Client: My target is a HIT domain-containing protein, or possibly one domain of it: MCVFCNKINFILENELAGAFYDTSPVNKGHMLIIPKKHKVDYFDLSIEEKIAIDKLLQEGKQLLDEKYQPDAYNIGANCGVDAGQSILHCHIHLIPRYHGDMLEPKGGVRGVIPSKHAY

My starting design is an antibody Fv: VH: EVKLEESGGGLVQPGGSMKLSCAASGFTLSNIDMNWVRQSPEKGLEWVAEIILIGKYQAIYYAESVKERFTILRDDSKSSVYLQMNSLRAEDTGIYYCSRVAYFKEGGKKYKSFVWGAGTTVTVSS VL: DIQMTQSPTSLSASVGETVTITCRTSENVGYLLTWYQQKQGKSPQVLVYNTDNLEDGVPSRFSGSGSGTQYSLKINSLQPEDFGTYYCQHDYSYPLTFGGGTKLEIK

Folding the sequences together gives this model.
């Protein structure tokens, strides 16, 4: 049963995609952006769905900029169980970053394997 | 003047229910974060719950000790936030404060603005 | 949960002295640490937020510092109104835990 296929109260929405707050946020304001249709991961998205998701990424950033003035963002997706995908409905993470939220932020998304974060 | 005023505290038996109010004046419930924090001699200050407000949208987070027993409610027309407390236990006894954080930018620098209420006392006892 | 350990638990000092209160966290909280002052019978009042940002209206004799897992609140030239209890809190991740407090008493 796909939990993201059920009715979700989106904070941002367009024809093909929706955005909502993560229930287990990495940082305050962490959003998830998903296609409305059941697509397993980013590689299953149509070009139209990618455009719709990108528009919500831009709108989400603007909303978070106005409220929290984050210092930076990470955007990412877990595609496949071996990359840590736990819900098999494509969801793109928009993670606001704040000065000091990590002692050594250089490396960024390389930290998906923690021992390889630094370079 | 920006103010928060809690009300609704009092004596209640274990297993009972109580609803606390946090009335805001001098600002609207928009683009702010609000918190419930409680205090007891035994545990000191303890974060209870936070509601993040962005326009008409919200996200709510609870301390594990109160999850599924406490609910934050929002009423924009009364500029108020409530804490519905059910299945109360002796360890829920304390002074309950509401607080607000607003975020803003001035001259390129980021600031926070804090407001705390005076608190309302909840006593859970037989 | 991130544990917040304040030291000392209590402290006696004289007017005019300088004191430092520390807050050690079990995990890195970034710079997302807030210091509160609470006088008996009153609600907590923010002194410093995000480690070293002084809240509006707070005297400049208060200052905060730190990073990672260790933070400090320094009070220069203590005044009679500075006696009370001081708390740290992080807002790095849920739950937003507080320290156990440091009681500052007049000597």
């Amino acid at each position: 049963m796909c939990v993201f296929c059920n009715k979700i109260n989106f904070i941002l929405e367009n024809e093909l995609a929706g955005a909502f707050y993560d229930t287990s946020p990495v940082n305050k304001g962490h959003m998830l952006i998903i296609p409305k249709k059941h697509k397993v991961d980013y590689f299953d998205l149509s070009i139209e769905e990618k455009i719709a998701i990108d528009k919500l990424l831009q709108e989400g950033k603007q909303l978070l900029d106005e409220k929290y003035q984050p210092d930076a963002y990470n955007i990412g997706a877990n595609c496949g169980v071996d990359a840590g995908q736990s819900i098999l409905h494509c969801h793109i993470h928009l993670i606001p970053r704040y000065h000091g939220d990590m002692l050594e932020p250089k490396g960024g998304v390389r930290g998906v394997i923690p021992s390889k974060h630094a370079y | 003047e920006v103010k928060l005023e809690e009300s609704g505290g009092g004596l209640v038996q274990p297993g009972g229910s109580m609803k606390l109010s946090c009335a805001a004046s001098g600002f609207t419930l928009s683009n702010i974060d609000m918190n419930w924090v409680r205090q007891s001699p035994e545990k000191g200050l303890e974060w209870v719950a936070e509601i993040i407000l962005i326009g008409k949208y919200q996200a709510i987070y609870y301390a594990e000790s109160v999850k599924e027993r406490f609910t934050i409610l929002r009423d924009d027309s009364k500029s108020s936030v409530y804490l519905q407390m059910n299945s109360l236990r002796a360890e829920d006894t304390g002074i309950y404060y509401c607080s607000r954080v607003a975020y803003f930018k001035e001259g390129g620098k980021k600031y926070k603005s804090f407001v705390w209420g005076a608190g309302t006392t909840v006593t859970v006892s037989s | 949960d991130i544990q917040m350990t304040q030291s000392p638990t209590s402290l006696s000092a004289s007017v005019g002295e300088t004191v430092t209160i520390t807050c050690r966290t079990s995990e890195n909280v970034g710079y997302l640490l807030t210091w509160y002052q609470q006088k008996q019978g009153k609600s907590p009042q923010v002194l410093v937020y995000n480690t070293d940002n002084l809240e509006d209206g707070v005297p400049s004799r208060f200052s905060g510092s730190g990073s990672g897992t260790q933070y400090s609140l320094k009070i220069n030239s203590l005044q009679p109104e500075d006696f009370g209890t001081y708390y740290c809190q992080h807002d790095y991740s849920y739950p937003l835990t507080f320290g156990g407090g440091t009681k500052l008493e007049i000597k």

Where do they meet?

Consultant: The structures and binding outcomes I describe are all computed; none comes from measurement. With each chain numbered sequentially, VH faces the target's helical K67 and Y68, strand residues I11, Y21 and D71, and loop residues including K28 and Q69. VL reaches the target's loops at P25, G100 and D101.

Client: What does VH K105R/VL Y94V do? VH K105 in CDR-H3 grazes target Q69, and VL Y94 in CDR-L3 rests against target P25.

Consultant: The mutant underperforms the starting design in silico and has no reliable docked arrangement. Arginine keeps the charge, while valine gives up a ring suited to covering proline. I suspect the lost ring, but the replacements are not separated.

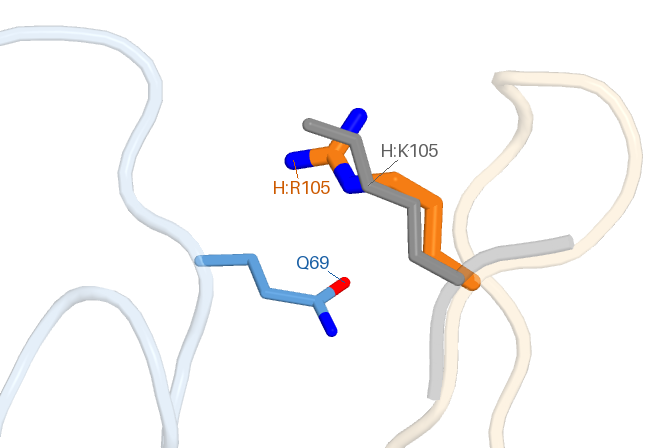
VH K105R is shown near target Q69, with the old side chain gray, the new one orange and the target blue. Only one of the repeated predictions is pictured each time, with dashes for its possible hydrogen bonds; the text goes by what most predictions agree on, which may be fewer bonds.

Client: And VH L53Q/VL Y31R? VH L53 in CDR-H2 hydrogen-bonds to target K67 through its backbone, and VL Y31 in CDR-L1 lies against target G100.

Consultant: It ranks worse than the start, and its placement is uncertain. Glutamine adds polarity, and arginine substitutes a flexible charge for a flat ring. Either could be responsible.

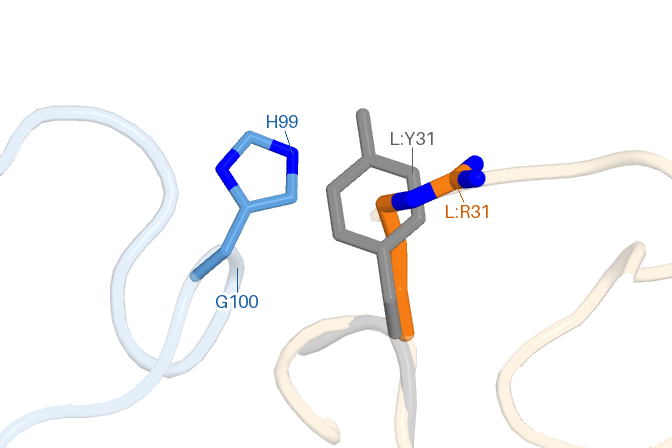
VL Y31R is shown near target H99 and G100, with the mutant laid onto the earlier design's pose.

Client: How about VH I52T/F104Y? VH I52 in CDR-H2 brushes target K67 and Y68, while VH F104 in CDR-H3 just reaches target Q69.

Consultant: The modelled interaction gets weaker, leaving no dependable pose. Each replacement introduces a hydroxyl, but such slight original contacts do not explain the decline.

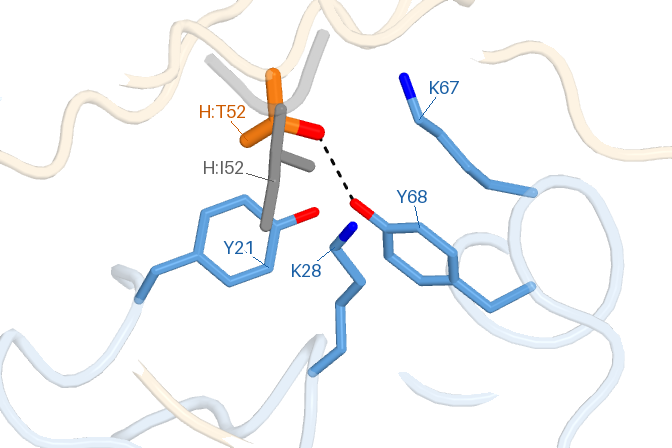
VH I52T is shown with target Y21, K28, K67 and Y68.

Client: VH D33 in CDR-H1 forms salt bridges with target K28 and K67 and a hydrogen bond to target Y68. What happens with D33G?

Consultant: That is a poorer predicted binder than the start, with no settled position on the target. Glycine removes the carboxylate, so the likely cost is losing the negative partner for those lysines.

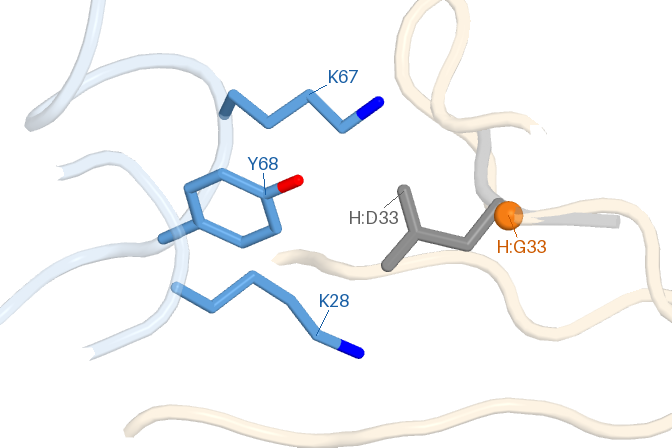
VH D33G is shown with target K28, K67 and Y68, with the mutant laid onto the earlier design's pose.

Client: What about VH L53H, where leucine makes that backbone bond to target K67?

Consultant: It is expected to hurt, and the complex cannot be placed with confidence. Histidine could offer the same backbone bond, so its ring may simply fit this loop badly.

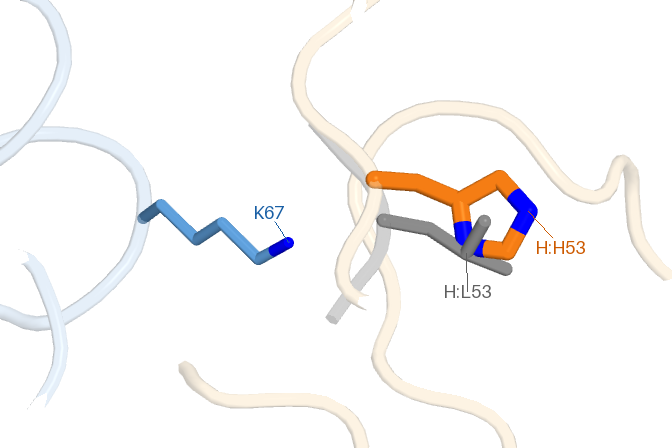
VH L53H is shown beside target K67.

Client: VH Y103 in CDR-H3 hydrogen-bonds to target K28 and leans on target Y68. How does Y103L fare?

Consultant: Worse than the start in the ranking, and without a trustworthy pose. Leucine stays hydrophobic but has neither a hydroxyl nor an aromatic face. Tyrosine probably suits this spot because it serves both the lysine and the neighbouring ring.

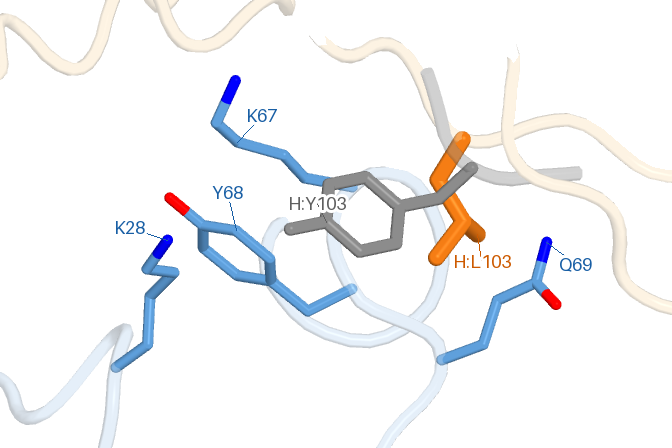
VH Y103L is shown with target K28, K67, Y68 and Q69.

Client: And VH L53G, again at the leucine whose backbone bonds to target K67?

Consultant: This mutant far outperforms the start in silico and becomes the current lead. Glycine keeps that bond. Elsewhere, VL N28 gains hydrogen bonds to the backbone of target G100 and D101, while VH I32 loses its backbone bond to target K67. Since leucine, histidine and the glutamine-containing mutant all fare worse, I infer that the loop benefits from glycine's small size or backbone freedom.

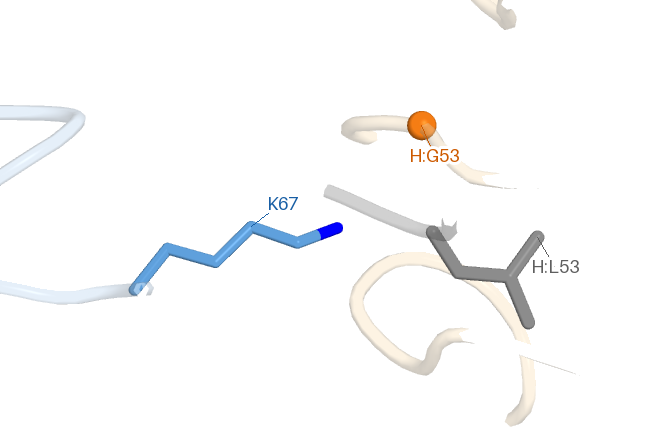
VH L53G is shown beside target K67.

Client: On that lead, what does VH A102V/F104Y do? In CDR-H3, A102 has no persistent target contact, and F104 now bonds through its backbone to target Q69.

Consultant: The modelled interaction gets stronger, so both replacements join the current lead. VH V102 still makes no lasting contact, and VH Y104 keeps the backbone bond. VH N31 gains a backbone bond to target K67, and VH I54 settles against target I11 and Y21. The benefit may come indirectly through loop shape, but neither replacement can take the credit alone.

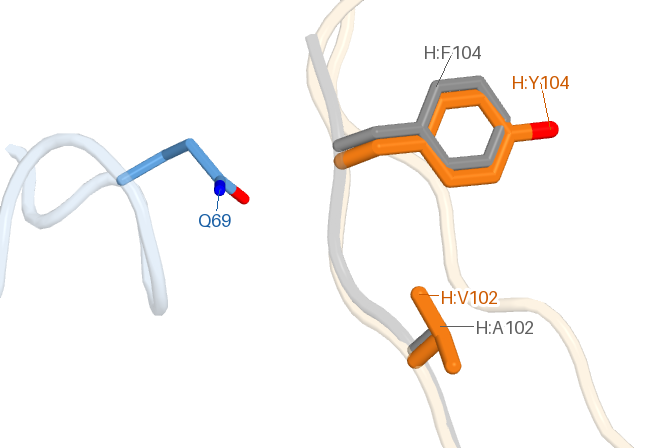
VH F104Y and A102V are shown with target Q69.

Client: VH I32 in CDR-H1 now only skims target K67. What about I32V?

Consultant: It ranks better and is carried forward as the current lead. Valine skims the same lysine, so the contacts offer no explanation. A slightly smaller branched side chain may sit more comfortably within the antibody.

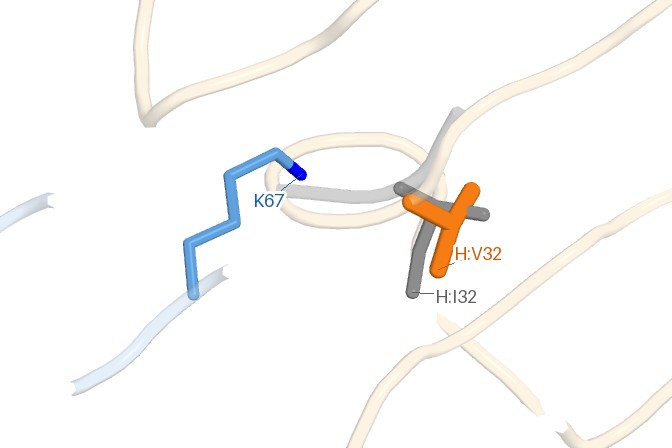
VH I32V is shown near target K67.

Client: What of VH G55L/Y111E? Neither G55 in CDR-H2 nor Y111 in CDR-H3 touches the target consistently.

Consultant: The result is a much poorer predicted binder, and the current lead stays. The new residues make no consistent contact either, but VH Y57 loses contact with target N9 and Y21, including its bond to the Y21 backbone. Restricting a glycine or exchanging a ring for a charge could reshape these loops; which matters is unresolved.

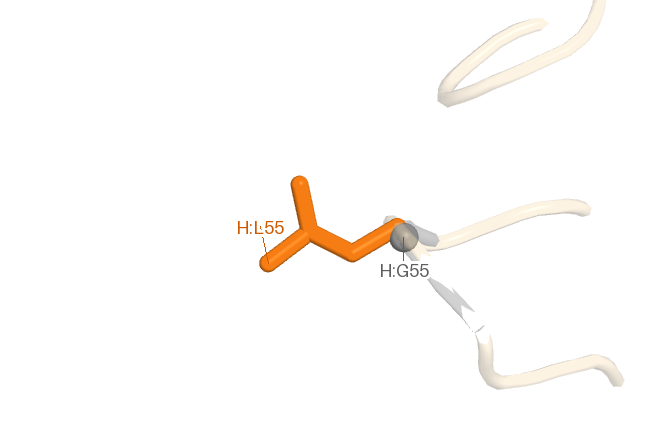
VH G55L is shown, with no target residue close enough to be drawn.

Client: And VH I52T/K109R? In the current lead, VH I52 sits against target Y21, and VH K109 in CDR-H3 has no stable contact.

Consultant: It underperforms by a wide margin in silico and is set aside. Threonine still meets target Y21 and adds hydrogen bonds to target K67 and Y68, while arginine stays unengaged. However, VH N31 loses its bond to target K67, and VH I54 leaves target Y21. New hydrogen bonds do not guarantee a gain. Both mutants containing VH I52T decline, hinting that isoleucine supports the loop, though each carries another replacement.

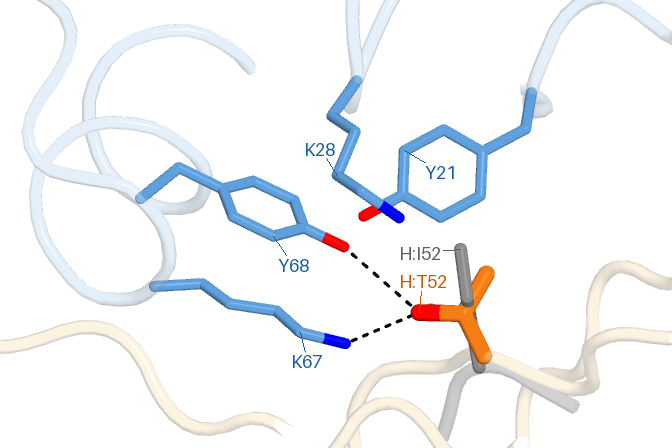
VH I52T is shown with target Y21, K28, K67 and Y68.

Client: How does VH I52V/G53I compare? It alters that isoleucine against target Y21 and the glycine bonded to target K67.

Consultant: It ranks far worse than the current lead. VH V52 makes only glancing contact with target Y21, K67 and Y68, and VH I53 keeps the backbone bond. VH I54 loses target I11, while VH Y57 loses target N9 and its bond to the Y21 backbone. Restoring bulk at VH 53 plausibly undoes glycine's benefit, although shortening VH 52 may contribute.

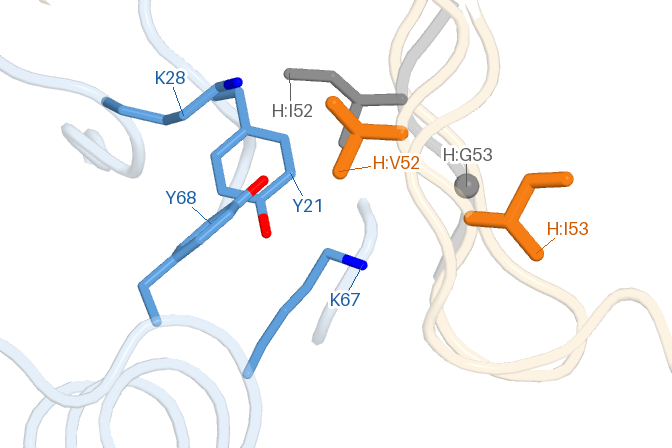
VH I52V and G53I are shown with target Y21, K28, K67 and Y68.

Client: What about VH Y57L/VL N28L? VH Y57 in CDR-H2 covers target N9, F10, I11, F20 and Y21, and bonds to the Y21 backbone. VL N28 in CDR-L1 bonds to the backbone of target G100 and D101 and touches target L103.

Consultant: The pair is expected to help and gives the new current lead. VH L57 retains only target I11, while VL L28 nestles against target D101, M102 and L103. VL L32 gains contact with target Y98, and VL Y92 touches and hydrogen-bonds to target N27. Meanwhile, VH I54 loses target L63 and K67, and VH Y61 loses target T23. Leucine plausibly suits the greasy methionine and leucine of that target loop, but its contribution is not isolated.

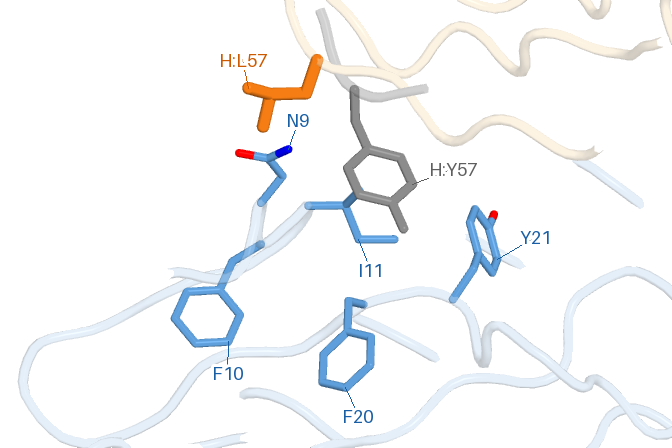
VH Y57L is shown with target N9, F10, I11, F20 and Y21.

Client: With VH L57 resting on target I11, what does L57T do?

Consultant: It ranks about the same, so the current lead keeps leucine. Threonine also touches target I11, and VH Y61 regains target T23. This position seems to tolerate a smaller, more polar side chain.

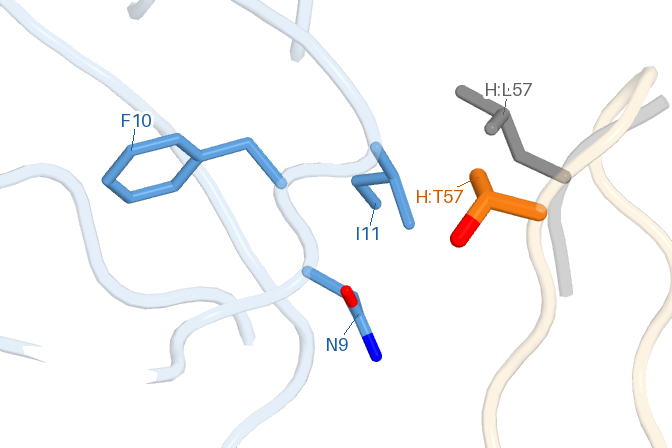
VH L57T is shown with target N9, F10 and I11.

Client: And VL Y94L? That tyrosine now lies against target P25 and K28.

Consultant: The modelled interaction gets much weaker, and no convincing pose remains. This lone replacement agrees with the earlier valine-containing mutant: an aliphatic side chain apparently cannot substitute for tyrosine's broad face against the proline and lysine.

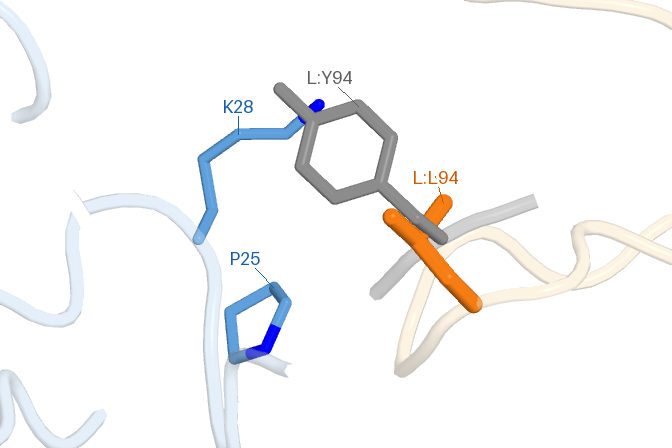
VL Y94L is shown with target P25 and K28.

Client: Which design comes out best overall?

Consultant: The one carrying VH I32V/L53G/Y57L/A102V/F104Y and VL N28L. It is a far better predicted binder than the start, with a confidently modelled interface: VH: EVKLEESGGGLVQPGGSMKLSCAASGFTLSNVDMNWVRQSPEKGLEWVAEIIGIGKLQAIYYAESVKERFTILRDDSKSSVYLQMNSLRAEDTGIYYCSRVVYYKEGGKKYKSFVWGAGTTVTVSS VL: DIQMTQSPTSLSASVGETVTITCRTSELVGYLLTWYQQKQGKSPQVLVYNTDNLEDGVPSRFSGSGSGTQYSLKINSLQPEDFGTYYCQHDYSYPLTFGGGTKLEIK

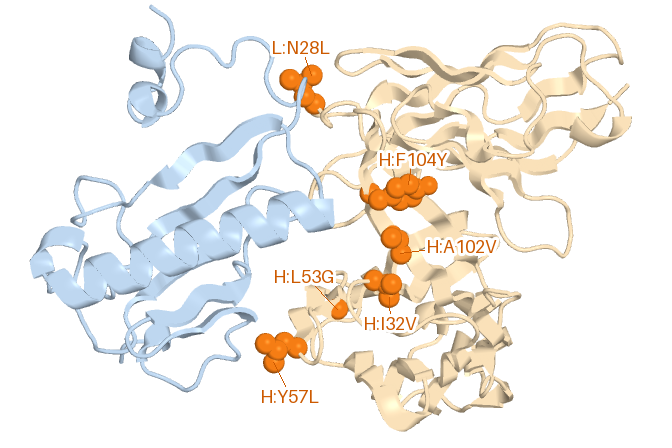
The whole final complex is shown with the target pale blue, the binder pale orange and the side chains that differ from the start as orange spheres.

Client: So what does this target want from a binder?

Consultant: The predictions favor acidic partners for its lysines: VH D33 pairs with target K28 and K67, and VH E50 with K28. They favor tyrosine at VH 103, against target K28 and Y68, and at VL 94, against target P25 and K28. At VH 53 they prefer glycine, with its backbone bonded to target K67, and at VH 32 valine over isoleucine. VH 57 accepts leucine or threonine against target I11.

The best model also places hydrophobic VH I54 on target I11 and Y21, VL L28 on target M102 and L103, VL Y92 at target N27, Y98 and D101, and positive VH K110 beside target D71, though none is tested alone.

The predictions argue against removing the charge at VH 33, making VH 103 or VL 94 aliphatic, or adding bulk at VH 53. Less certainly, since the evidence comes from paired replacements, they discourage shrinking VH I52 or changing VH G55 and Y111 together.